Scientist: One lysine stands out in this site, with a tryptophan, a glutamate and a glutamine from the binder gathered around it. It belongs to our target, a bacterial HEPN domain-containing protein, and the binder is a 66-residue, two-helix minibinder.

Target: MVDNKFTEQYLIFIVKAKQDLVLVREVLGSNTIAPEILLFHLQQAVEKLIKSLLTYNQVKFPKTHDLDDLVELAEENNIELPPLIERLTELTPYAVETRYAILHDELHDITEMLSETESFLMFVEDRVKMQLNV

Starting binder: GMTREELIAGIAMQEREVRWEKLQRDMFAKKAKNDPDYQFTFEFAEGEYDDAVSRLEMLKEMLANV

Structure prediction before any mutation:
Amino acid sequence: MVDNKFTEQYLIFIVKAKQDLVLVREVLGSNTIAPEILLFHLQQAVEKLIKSLLTYNQVKFPKTHDLDDLVELAEENNIELPPLIERLTELTPYAVETRYAILHDELHDITEMLSETESFLMFVEDRVKMQLNV
Amino acid sequence: GMTREELIAGIAMQEREVRWEKLQRDMFAKKAKNDPDYQFTFEFAEGEYDDAVSRLEMLKEMLANV
Repeated sequence: MVDNKFTEQYLIFIVKAKQDLVLVREVLGSNTIAPEILLFHLQQAVEKLIKSLLTYNQVKFPKTHDLDDLVELAEENNIELPPLIERLTELTPYAVETRYAILHDELHDITEMLSETESFLMFVEDRVKMQLNV
Repeated sequence: GMTREELIAGIAMQEREVRWEKLQRDMFAKKAKNDPDYQFTFEFAEGEYDDAVSRLEMLKEMLANV
């Protein structure tokens, strides 16, 4: 019997990532919410999904918003990540450079990034749900 | 650049995020009080709360300068 405390920790990160995605989906196309804020929430969702996999695998991680650092940590610990993760790490500036993200000349496509983040959510859920079903 | 209206809307969203992060921090603090296996996650939840507060204060500063 595996101690279920780690199960609660990784599930909390998934719940929070889903809430970020719901927020983005609900305000998509808003005339008053800046696209940079939506992209920030997509970055937050991806960050939490990676942290969910790290927690599920009992890997400690530092406080960081740098998605490349988290991906590297996951790879160093033999945690499988889908190829689309390379595209998702491009979201890092929206959380690290919030003040300077306002100055970006070209923003990522929110609909594309949302679709790719939703795919990553499905990947993470399948990974952990297979363990819960055993 | 963000307009005044975008900043006001962004602040409202960020205030909700701060409230949510506070609830998460408080929940993990309670769990970690009785179980050290939650200490690592509590420390990160605390950092996430602090970051959310800092982002709110930055947005408010930006609005004051618009």

Colleague: That lysine is target K16. The structures here are computed, and every change in binding is a prediction rather than a measurement. Each round mutates the parent sequence, the best binder so far, and is compared with it.

Scientist: We begin with G to D at position 47, in the binder's second helix, where the glycine only grazes target K63. Would this variant bind better or worse than the parent sequence?

Colleague: Better, by prediction, so it carries forward. D47 rests against K63, and binder E48 now reaches target K16. A negative side chain beside a lysine probably helps, as may removing a flexible glycine from a helix.

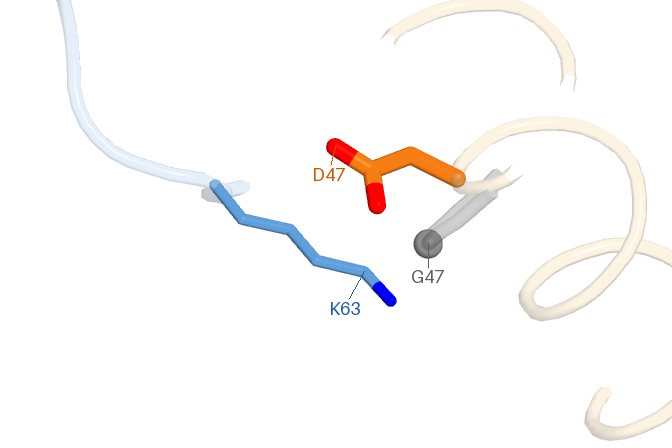
G to D at position 47 beside target K63, with the old side chain gray, the new one orange and target residues blue. Only one of the repeated predictions is pictured each time, with dashes for its possible hydrogen bonds; some don't hold up in repeat predictions, and the text doesn't count them.

Scientist: In the first helix, binder E6 leans on target A34. What does E to G at position 6 do to the strength of the complex?

Colleague: It greatly weakens the modelled complex and is dropped. G6 merely brushes target T32, I33 and A34, and binder D51 loses its salt bridge to target K63. Glycine likely leaves this loop uncovered and loosens the helix.

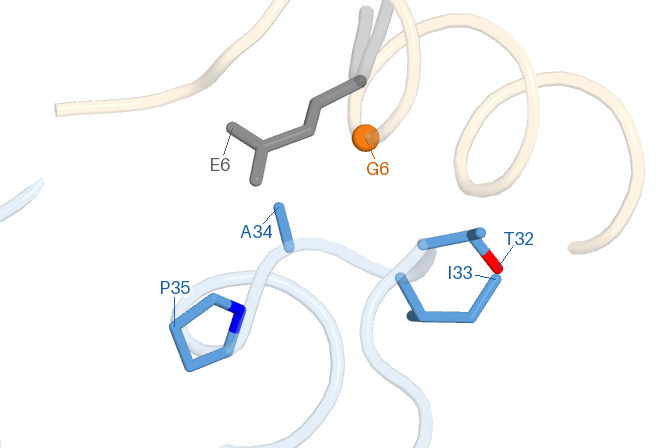
E to G at position 6, with target T32, I33, A34 and P35.

Scientist: Binder A9 lightly touches T32 and I33 in that target loop. Does A to L at position 9 sacrifice binding strength?

Colleague: Yes, predicted strength falls, so alanine stays. L9 settles against T32, but binder E48 loses contact with target K16. The extra bulk may nudge the binder out of place.

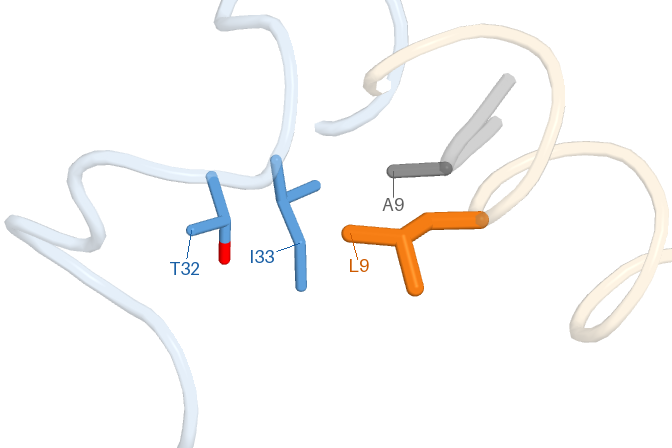
A to L at position 9, with target T32 and I33.

Scientist: Next come W to K at position 20 and E to D at position 48. W20 skims target K16 and Q19, while E48 touches K16 but lies near the like charge of target E47. Is the pair predicted to improve on the parent sequence?

Colleague: Yes, and both mutations are kept. K20 has no lasting target contact, whereas D48 forms salt bridges with target K16 and K48. Binder Q24 also gains a hydrogen bond to K16. The shorter acid plausibly fits between the lysines with less repulsion from E47, but the two mutations' contributions cannot be separated.

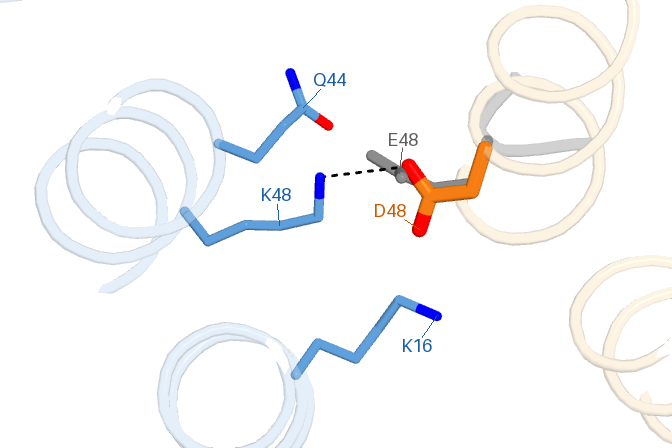
E to D at position 48, with target K16, Q44 and K48.

Scientist: In the second helix, binder R55 lies against target F40 and hydrogen-bonds to target T98. With R to Y at position 55, is binding better or worse?

Colleague: It is expected to be better, and Y55 joins the parent sequence. The hydrogen bond goes, but the ring nestles against target I37, F40 and V96, and binder L59 gains contact with I37. This hydrophobic patch seems to suit an aromatic ring more than a charged group.

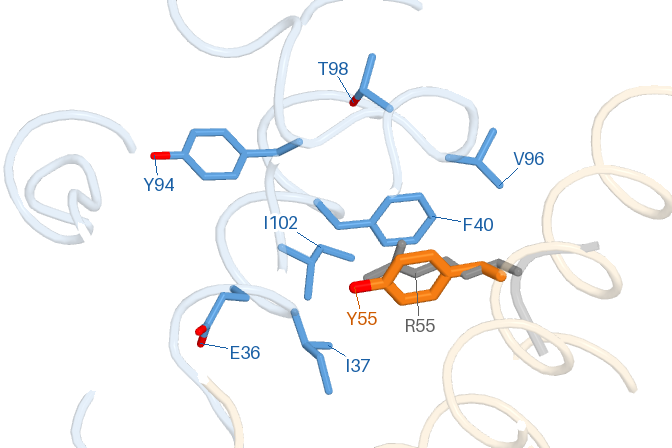
R to Y at position 55, with target residues including I37, F40, V96 and T98.

Scientist: What do E to Q at position 6 and M to I at position 13 together do to the complex? E6 contacts target A34, and M13 contacts target L23 and I33.

Colleague: Nothing notable in the prediction, so neither is kept. Q6 still meets A34, and I13 holds I33 but loses L23. Unlike glycine, glutamine retains glutamate's reach, which may matter more here than charge.

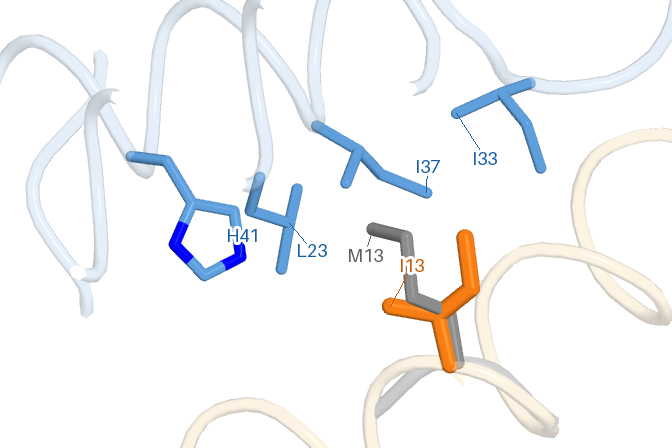
M to I at position 13, with target L23, I33, I37 and H41.

Scientist: Now E to Q at position 6, again beside target A34, comes with Q to Y at position 24, where the glutamine hydrogen-bonds to target K16. Is strength sacrificed?

Colleague: No, computed strength is preserved, and the parent sequence stands. Q6 keeps its contact, while Y24 lies against K16 without the hydrogen bond. One kind of contact may be substituting for another.

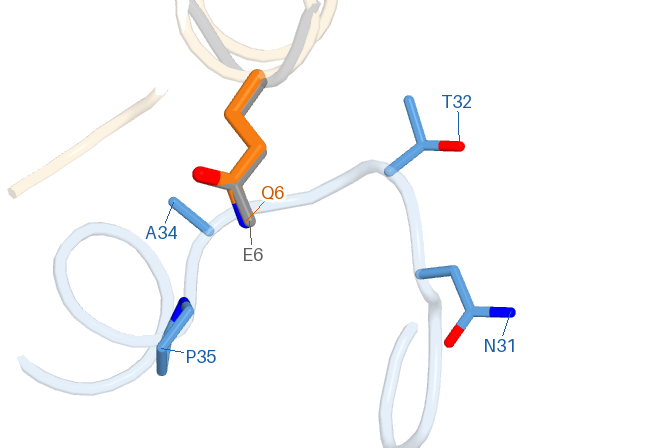
E to Q at position 6, with target N31, T32, A34 and P35.

Scientist: Is Q to D at position 24, replacing that same hydrogen-bonding glutamine, a predicted improvement?

Colleague: No, it is roughly equal, so Q24 remains. D24 makes a salt bridge with target K16. That lysine already pairs with binder E21 and D48, so another acid may add little.

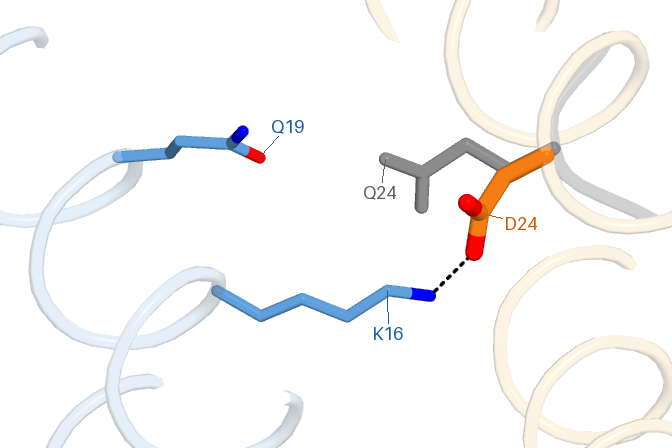
Q to D at position 24, with target K16 and Q19.

Scientist: Further along the first helix, binder F28 rests on target I12. Would F to Y at position 28 bind better or worse?

Colleague: Neither; it is predicted to be about the same and is set aside. Y28 touches I12 only faintly, suggesting that a snug fit there is not essential.

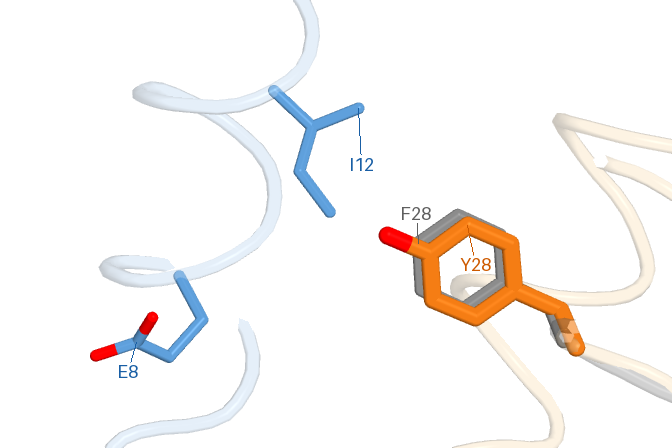
F to Y at position 28, with target E8 and I12.

Scientist: In the second helix, binder L59 sits against target I37. How does L to F at position 59 affect the complex?

Colleague: The prediction is much weaker, so leucine stays. F59 still meets I37, and binder M13 and Q24 even gain contacts with target I37 and Q19, respectively. The contacts don't explain the drop, though the ring may be too bulky beside Y55.

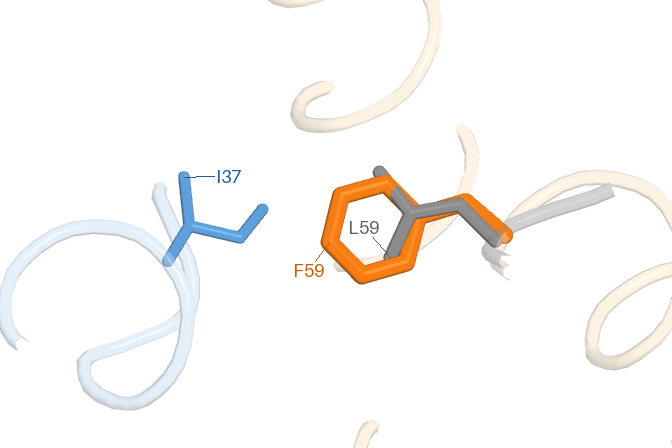
L to F at position 59, with target I37.

Scientist: Binder D37, early in the second helix, hardly reaches target K5. Does D to E at position 37 cost any strength?

Colleague: No, modelled strength holds level, and the mutation is left out. E37 reaches target F6 and T7, but these contacts at the rim apparently contribute little.

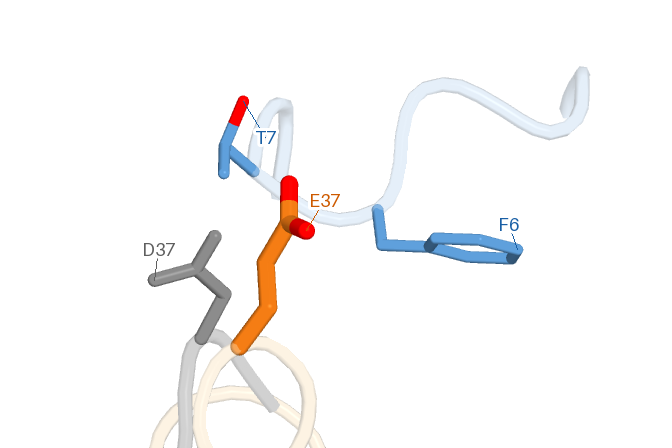
D to E at position 37, with target F6 and T7.

Scientist: Take E to D at position 17 with L to F at position 59. E17 lies against target L23 and H41, and L59 against target I37. Is that predicted to be an improvement?

Colleague: No, it is a large step backward, and both are discarded. D17 scarcely reaches its neighbours. F59 keeps I37, but binder M2 and Y55 lose it, and binder E6 loses target A34. F59 alone also brings a large predicted drop, so D17 need not be to blame.

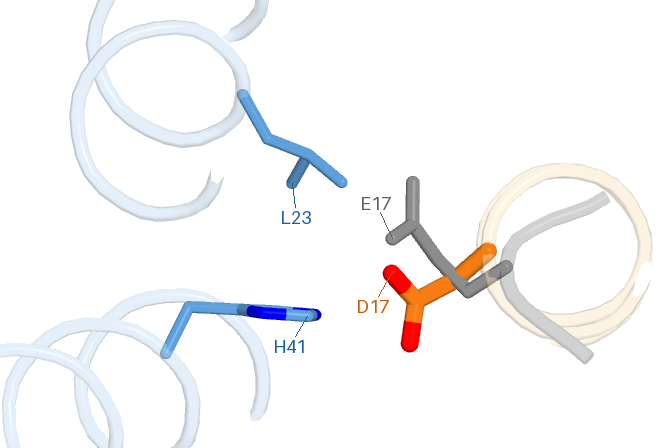
E to D at position 17, with target L23 and H41.

Scientist: And E to L at position 17 alone, replacing that glutamate beside target L23 and H41? Better or worse?

Colleague: About the same in the model, so E17 remains. L17 loses L23 and only grazes H41, which suggests that neither the charge nor those contacts are critical.

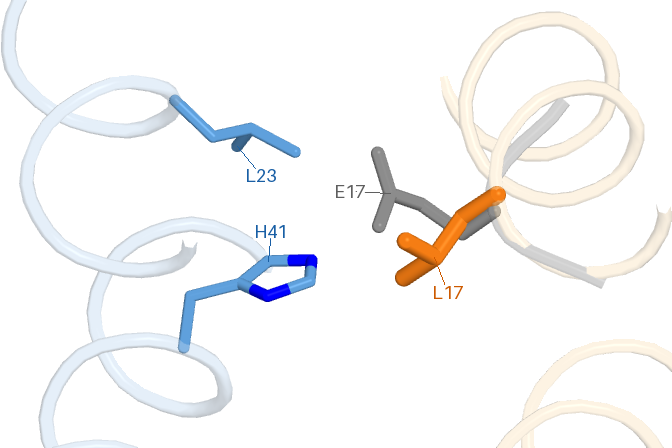
E to L at position 17, with target L23 and H41.

Scientist: Binder F44, in the second helix, covers target Q9, F13 and F61. What does F to A at position 44 do to the complex?

Colleague: Nothing notable is predicted, and the parent sequence is unchanged. A44 just brushes Q9 and F13, but the binder's own F40 picks up target Q9 and F61, perhaps compensating for the missing ring.

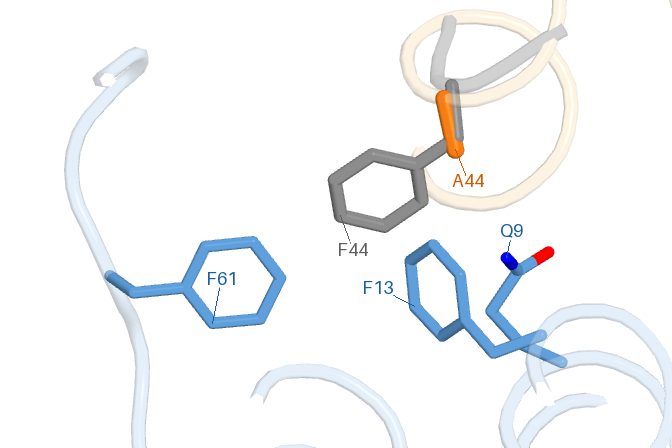
F to A at position 44, with target Q9, F13 and F61.

Scientist: Nearby, binder Y38 leans on target E8 and hydrogen-bonds to it. Does Y to R at position 38 give up strength?

Colleague: No, expected strength is maintained, though without a gain Y38 stays. R38 forms a salt bridge with E8, while binder T41 loses its hydrogen bond to target Q9. The changes may cancel.

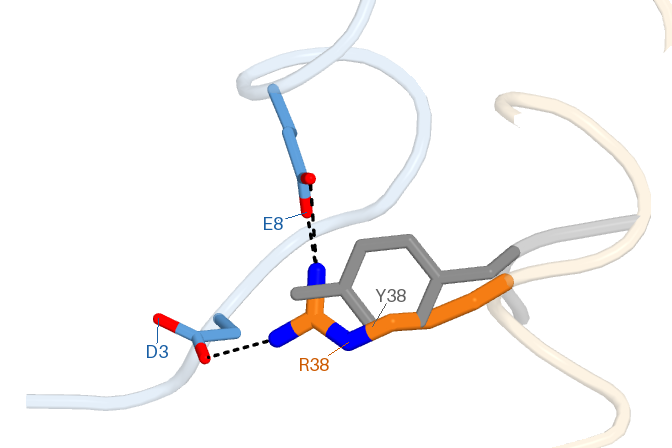
Y to R at position 38, with target D3 and E8.

Scientist: Consider M to L at position 2 with E to V at position 61. M2, in the binder's opening loop, touches target A34, E36 and I37, and E61 has a salt bridge to target R99. Does the prediction improve?

Colleague: No, it is a step backward, and neither is kept. L2 retains A34 and E36 but loses I37, and V61 finds no stable target partner. Either loss, or both, could be responsible.

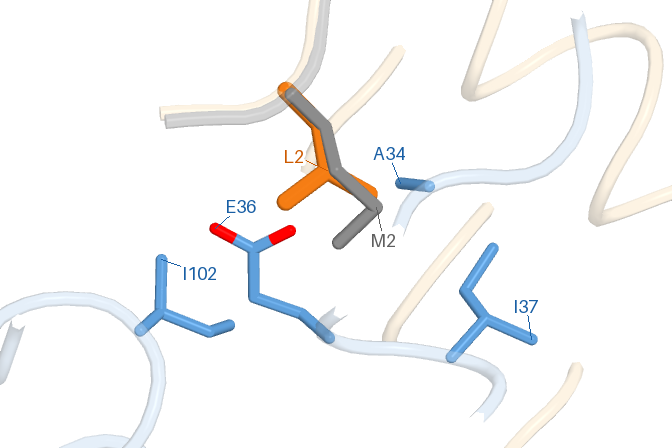
M to L at position 2, with target A34, E36, I37 and I102.

Scientist: Which design is best overall?

Colleague: The one carrying K20, D47, D48 and Y55. It is predicted to bind far better than the starting binder, and its modelled interface is confident.

Final binder: GMTREELIAGIAMQEREVRKEKLQRDMFAKKAKNDPDYQFTFEFAEDDYDDAVSYLEMLKEMLANV

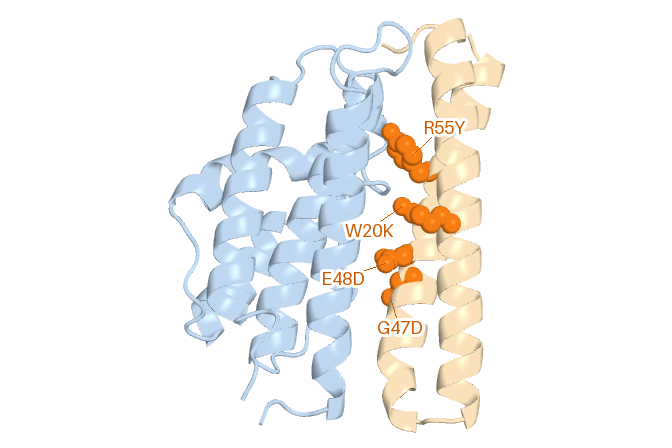
The final complex, with the target pale blue, the binder pale orange and the side chains that differ from the start as orange spheres.

Scientist: So what does this target want from a binder?

Colleague: The predictions favor a second helix that offers acids to the target's lysines and a ring to its hydrophobic patch. That means D47 at target K63, D48 between target K16 and K48, and Y55 on target I37, F40 and V96, although D48 is only seen together with K20. They also favor leucine at binder position 59, a side chain with the reach of glutamate or glutamine at 6, and a small one at 9. Binder positions 17, 24, 28, 37, 38 and 44 look more forgiving. The predictions argue against glycine at 6, leucine at 9, phenylalanine at 59, and giving up M2 and E61 together.